Changing a minibinder against a putative pterin-4-alpha-carbinolamine dehydratase

Target: MMAEREPTCSDAEVEAALAALPGWYLQDGWIRRVFTTDGWPTTLMLVNAIGYVAEAAYHHPDLSVTWGRVIVKLRTHSAGGLTPKDFELARRLEEVVLWRPAGPGLTGTPNAFVRGGDPR

Starting binder, 89 residues: GYASISLFEDDNKLYLDFFATGENGERRFLEVKWNKLDEEAGREAMRALFNVVRPILKSLGFDEEELEEKRKKIEEKFNKIAEEVRKKR

Backbone model:
Amino acid sequence: MMAEREPTCSDAEVEAALAALPGWYLQDGWIRRVFTTDGWPTTLMLVNAIGYVAEAAYHHPDLSVTWGRVIVKLRTHSAGGLTPKDFELARRLEEVVLWRPAGPGLTGTPNAFVRGGDPR
Amino acid sequence: GYASISLFEDDNKLYLDFFATGENGERRFLEVKWNKLDEEAGREAMRALFNVVRPILKSLGFDEEELEEKRKKIEEKFNKIAEEVRKKR
Repeated sequence: MMAEREPTCSDAEVEAALAALPGWYLQDGWIRRVFTTDGWPTTLMLVNAIGYVAEAAYHHPDLSVTWGRVIVKLRTHSAGGLTPKDFELARRLEEVVLWRPAGPGLTGTPNAFVRGGDPR
Repeated sequence: GYASISLFEDDNKLYLDFFATGENGERRFLEVKWNKLDEEAGREAMRALFNVVRPILKSLGFDEEELEEKRKKIEEKFNKIAEEVRKKR
């Protein structure tokens, strides 16, 4: 069986997908997201959460991790570029990482915890 | 494919880098860095990185024995650095 390369997104498709993902940006052929945290324990908790979601999706990002900061980097290596899988995982990570309760029951953390950060 | 995990010191920080290439041209890079004086942060960083890179290594054809060998070598190097840091106190 011949290996089939998944089609990559055009520049227009990438631009449209990123418009729906505030905070994610294109750099050097990867879509990227900076998350900032309130310290090392939260940073490592975040790394494990990203790893959990990535394994469940079976699509794994590259990471840069330092005190209070994680940069998530996504592309589809087998396709040689960006595919819908990259944007689907990015959306899922936003939903998981930045979820906060909105209802009357759960009140959410009083700590800074995890926030979206500036690009770079 | 090829994969390496490196622990090195630069200034007052330790860097734990994962590099890998696959047969299809896949190139991976993950990095964790922390203050070398914080031994507990270092142990946590090693655990977290290995948790995240384990599935990547498996997808590249490395088995659990090869992964464990890489983990042990990094842990040994870290333990030596931690001992040197403690002796300076």

The binder's third strand paired with the target strand running from D62 to T66. Its first helix lay across the target's helical W40, L44, V47 and E55, reaching loop residue H60. None of these binders was made or assayed, so structures and outcomes alike are computed.

The first mutant was E26→Y, at a strand glutamate resting against target H77. The starting design was predicted to remain much the better binder. The mutant could not be placed reliably; either the added bulk or the lost charge may have been responsible.

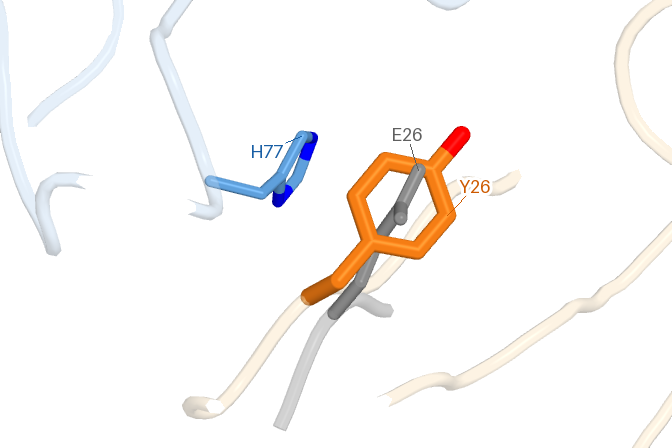
E26→Y overlaid on the earlier pose by target H77, with the old side chain gray, the new orange and target residues blue. Each close-up shows one of several predicted models, with close polar atoms joined by dashes; the discussion ignores those that don't recur across predictions.

The next combined L30→T, E44→K and A45→E. Strand residue L30 lay against target D62 and L63; on the helix, E44 met target L44, and A45 grazed W40 and L44. The short version: likely much worse binding. No dependable pose emerged, and the blame could not be divided.

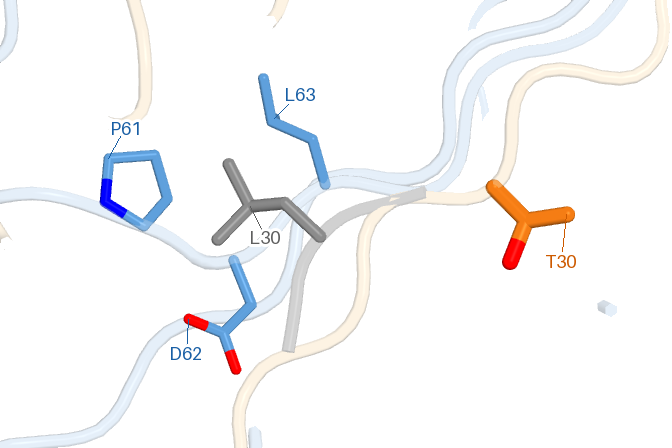
L30→T overlaid on the earlier pose, with target P61, D62 and L63.

R27→N changed a strand arginine that only brushed target W30, D62 and H77. Predicted affinity worsened. Asparagine brushed the same residues, so the contacts gave no explanation, though losing a positive charge near D62 may have mattered.

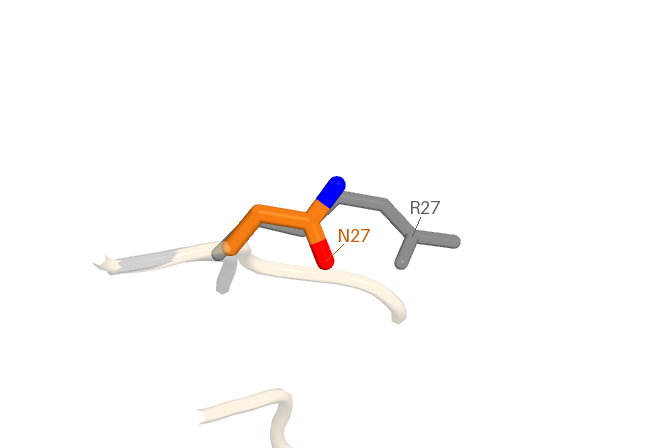
R27→N, with no target residue close enough to draw.

P55→L replaced a helix proline touching target E55 and H60. The modelled hold was firmer, and this became the running best. Leucine touched only E55, but binder R27 gained a salt bridge to target D62, and A45 settled against W40. Binder F29 traded its backbone hydrogen bond to D62 for packing. Removing proline plausibly let the helix seat better.

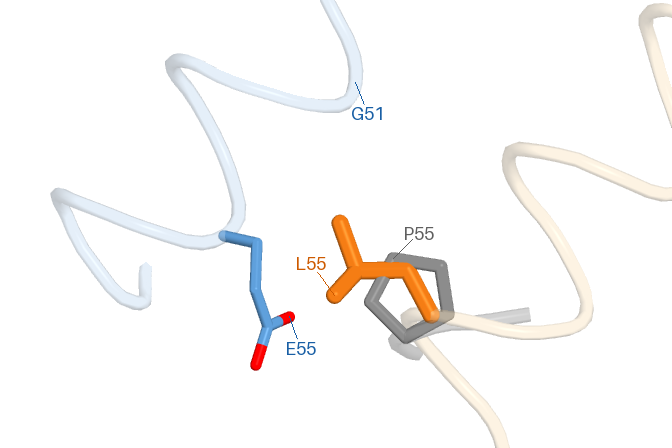
P55→L by target G51 and E55, with the old binder overlaid on the new pose.

V52→M lengthened a helix residue nestled against target V47 and N48. It looked like a far worse binder in the prediction. Methionine kept only V47, and binder L55 and S59 both lost target E55, suggesting that a larger side chain displaced the helix.

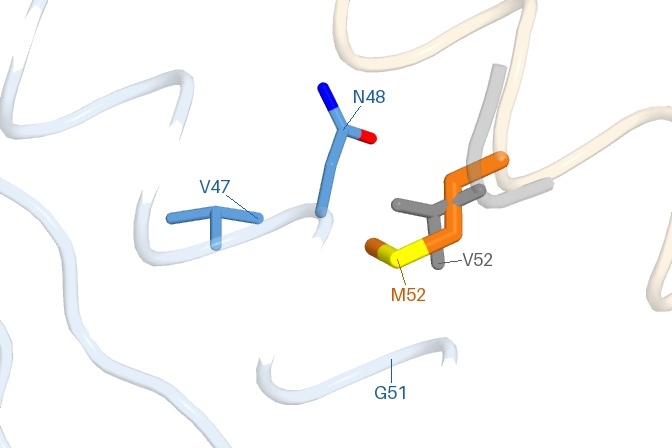
V52→M with target V47, N48 and G51.

N51→E put a charge on a helix position that just reached target N48. Computed affinity fell steeply, with no reliable pose. So faint a contact did not explain so large a loss.

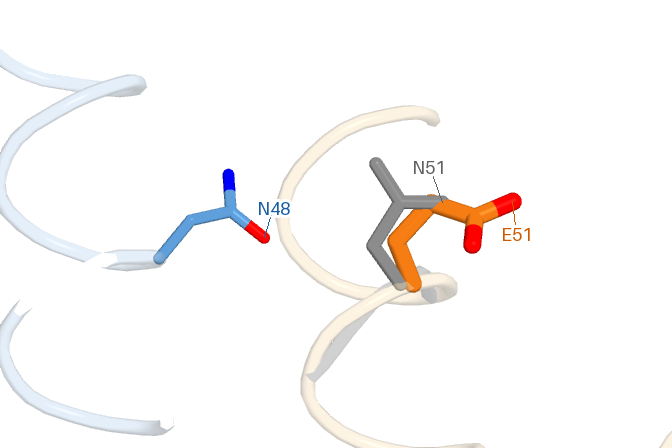
N51→E overlaid on the earlier pose, with target N48.

S59→V changed a helix serine hydrogen-bonded to target E55. The running best was expected to bind far better. The mutant's placement was uncertain, but valine has no hydroxyl to offer the carboxylate, which was the likely cost.

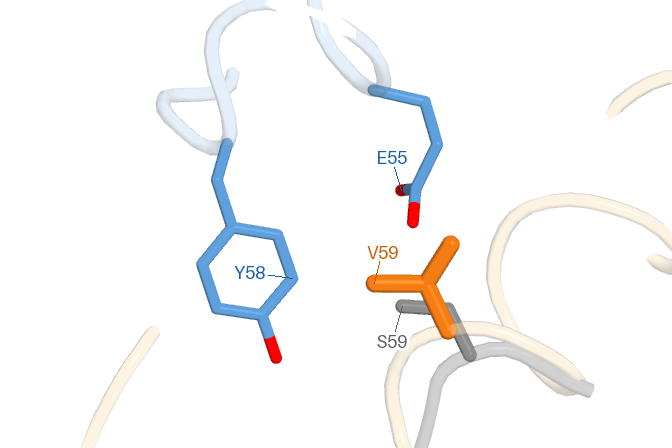
S59→V overlaid on the earlier pose, with target E55 and Y58.

E31→Q, A45→F and N51→H came together. Binder E31 paired through its backbone with target L63 and V65, A45 touched W40, and N51 skimmed N48. The forecast was much worse binding, without a trustworthy pose. Rings at the helix positions may have crowded the interface, though no change was isolated.

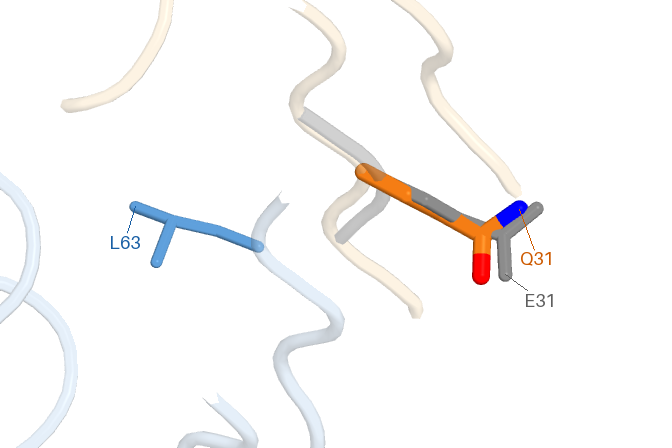
E31→Q overlaid on the earlier pose, with target L63.

Next came R27→A, F29→I and A48→Y. Binder R27 held the D62 salt bridge and a hydrogen bond to target H77, F29 lay on D62 and paired with L63, and helix residue A48 touched target L44. Predicted affinity worsened sharply and the pose became unreliable. Losing the salt bridge and crowding L44 were both plausible causes.

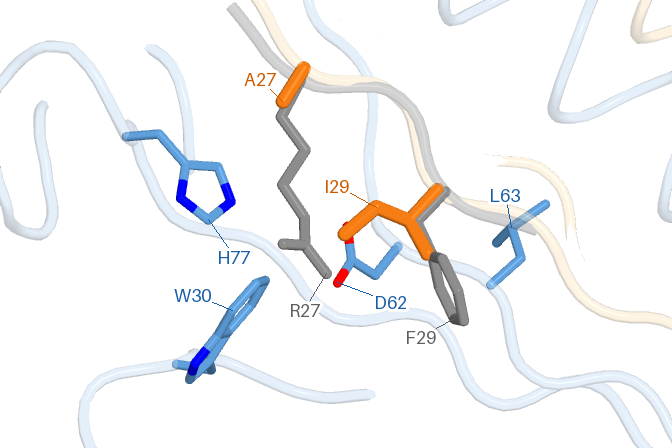
F29→I and R27→A overlaid on the earlier pose, with target W30, D62, L63 and H77.

In E26→R, F29→V and A45→L, the glutamate now had no steady partner, while F29 met target D62 and L63 and A45 met W40. The modelled hold was far looser. Arginine found no partner either, valine kept the strand contacts, and leucine added target L44. However, binder A41 lost W40 and R28 lost its packing on H60, perhaps because the binder shifted.

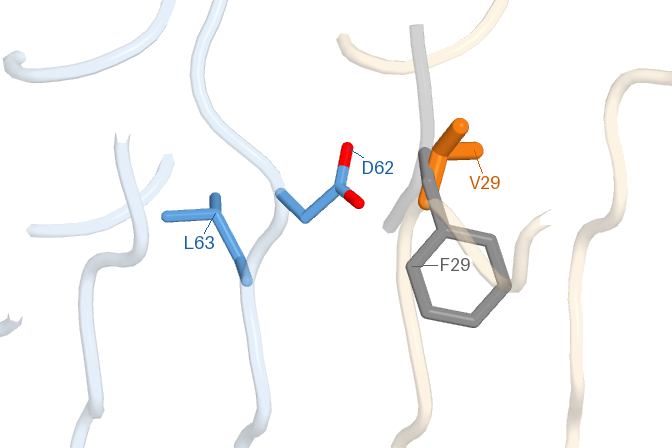
F29→V with target D62 and L63.

F29→M, K33→P and N51→R altered the residue on target D62 and L63, a strand lysine pairing with V65 and touching T66, and the asparagine near N48. This looked like a much worse binder computationally, with no settled pose. Proline lacks the backbone NH used in strand pairing, making it a suspect, though an unproven one.

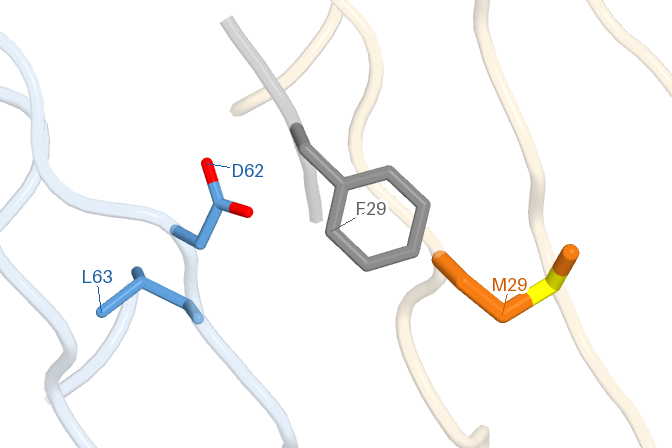
F29→M overlaid on the earlier pose, with target D62 and L63.

F29→Y, E44→F and V52→I followed. Binder F29 still met target D62 and L63, E44 now lay on W40, and V52 on V47 and N48. Predicted affinity dropped heavily. Each replacement kept its contacts, and F44 added target P41 and L44. Yet binder A41 lost its hydrogen bond to W40, and L55 and S59 lost E55. That last loss echoed V52→M, hinting that position 52 had little spare room.

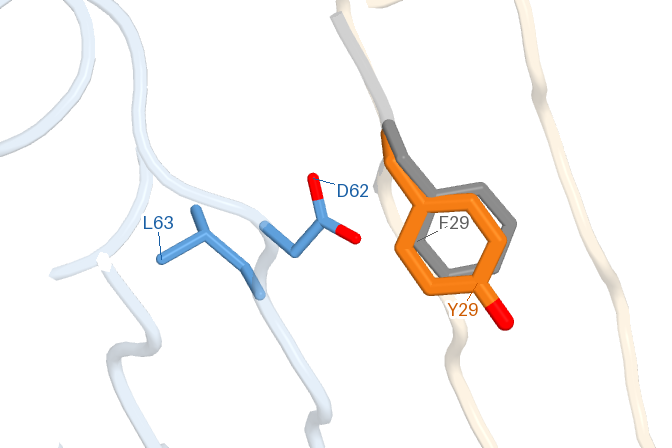
F29→Y with target D62 and L63.

E31→R reversed the charge of a residue whose backbone paired with target L63 and V65. It was predicted to outperform the running best and was carried forward. The pairing stayed, while binder N51 gained a hydrogen bond to target N48 and A45 slipped off W40. The arginine side chain found no partner, leaving the gain unexplained.

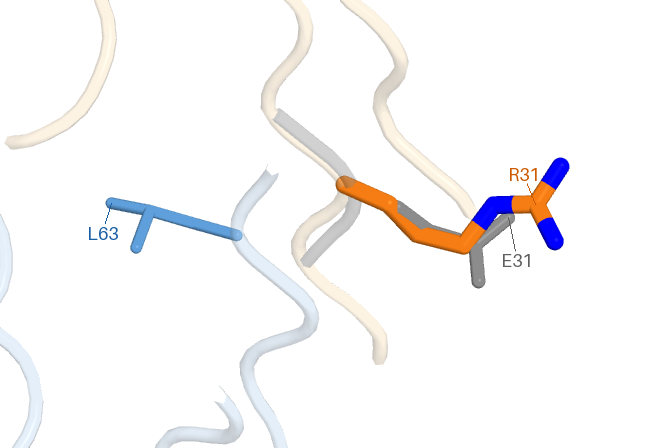
E31→R with target L63.

E26→N shortened a glutamate that now hydrogen-bonded to target S78 and its backbone. The outlook was far worse binding, with no secure pose. Since tyrosine also fared badly, the acid itself may have been useful here.

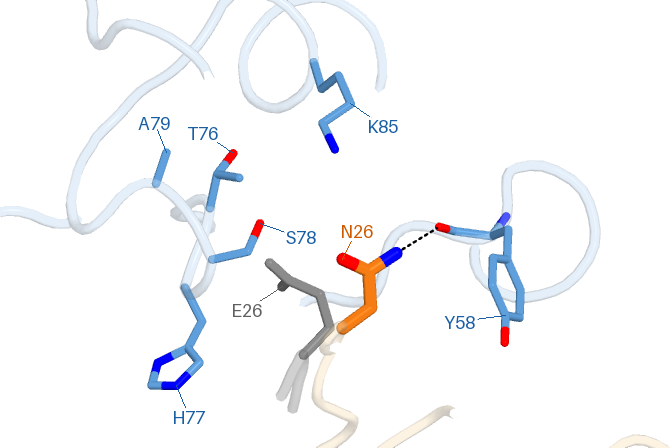
E26→N with target Y58, T76, H77, S78, A79 and K85.

F29→Y, V32→I and I56→W were then combined. Binder F29 met target D62 and L63, strand residue V32 touched W40 and V65, and helix residue I56 touched H60. Predicted affinity improved, and all three were kept. Tyrosine held the same contacts, and isoleucine added target L44. Tryptophan spread over G51, A54, H60 and L63 and hydrogen-bonded to the G51 backbone. Elsewhere, binder R28 bonded to target H60, L30 reached V47 and S59 reached Y58, though E26 lost a bond to S78. Filling the space over glycine was an attractive explanation, but the credit belonged to the set.

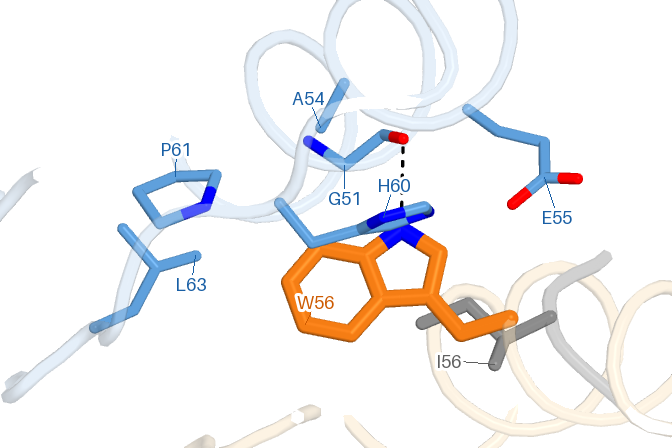
I56→W with target G51, A54, E55, H60, P61 and L63.

K33→F changed the lysine that paired with target V65 and touched T66. The modelled hold was about as firm as before, so lysine stayed. Phenylalanine kept the pairing and added packing on V65 and a backbone bond to T66, apparently to little effect.

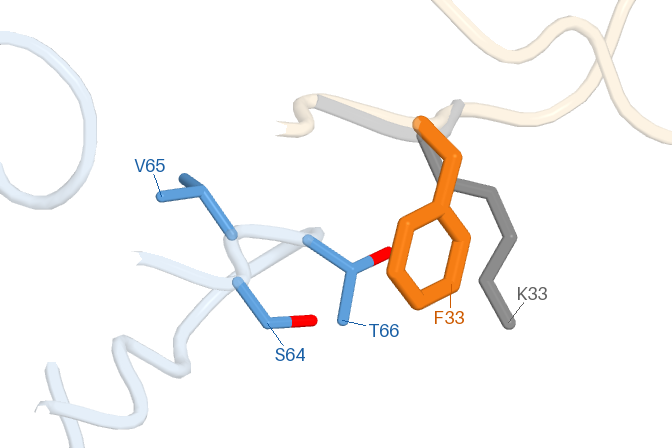
K33→F with target S64, V65 and T66.

R31→E, K33→S and A45→S changed the strand residues paired with target L63 and V65, and an alanine again only grazing W40 and L44. The predicted binding looked neither better nor worse, and the running best stood. Strand pairing survived, though binder A41's hydrogen bond and E44's packing with W40 went. Restoring glutamate without evident cost suggested that arginine's advantage depended on context.

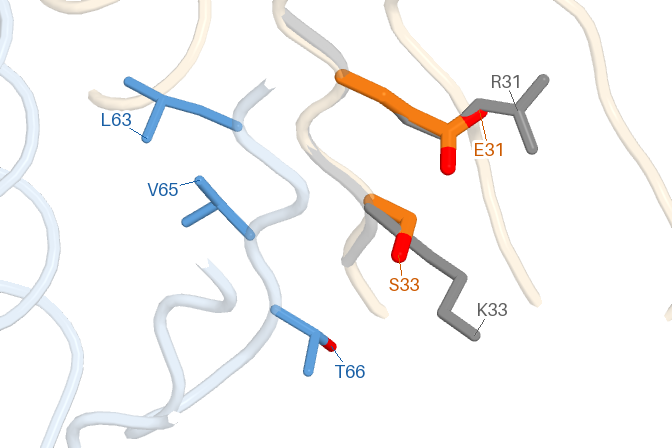
K33→S and R31→E with target L63, V65 and T66.

R31→K kept the positive charge at the position paired with target L63 and V65. Computed affinity held, and arginine was retained. The pairing was unchanged, as expected of a main-chain contact.

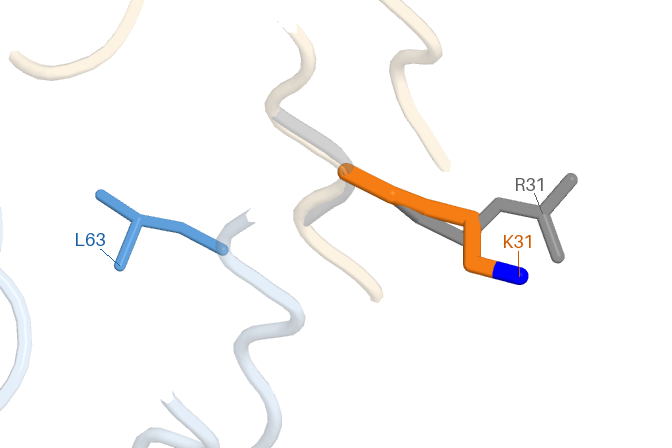
R31→K with target L63.

The overall best carried P55→L, E31→R, F29→Y, V32→I and I56→W. It had a confidently modelled interface and was predicted to bind far better than the start.

Final binder: GYASISLFEDDNKLYLDFFATGENGERRYLRIKWNKLDEEAGREAMRALFNVVRLWLKSLGFDEEELEEKRKKIEEKFNKIAEEVRKKR

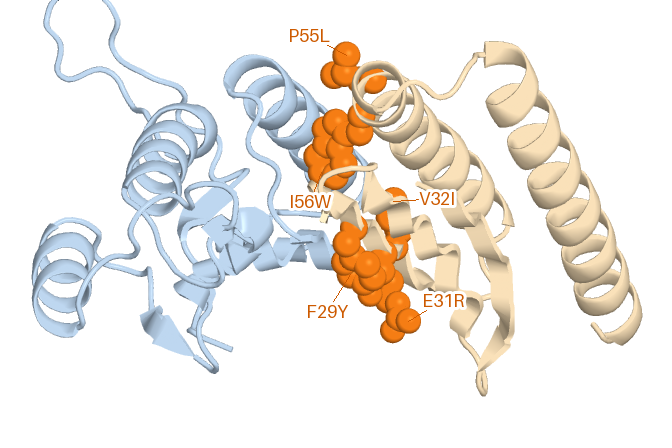
The final complex, with the target pale blue, the binder pale orange and the changed side chains as orange spheres.

The predictions favored a binder that pairs its backbone with target L63 and V65 through positions 29, 31 and 33. Side chains at 31 and 33 could vary, although proline at 33 is best avoided. Along that strand, the favored design placed arginines at 27 and 28 against target D62 and H60, an aromatic ring at 29, and aliphatic residues at 30 and 32 over the nonpolar patch of W40, L44, V47, L63 and V65.

On the helix, the predictions favored a compact valine at 52, leucine over proline at 55, and a serine at 59 to bond with target E55. Tryptophan at 56, over target G51, suited the site as part of a combined change. They argued against replacing binder E26, R27 or N51, and bulky residues at 44, 45 and 48 appeared only in combinations predicted to bind far worse. Added contacts near W40 did not rescue mutants that lost their grip elsewhere.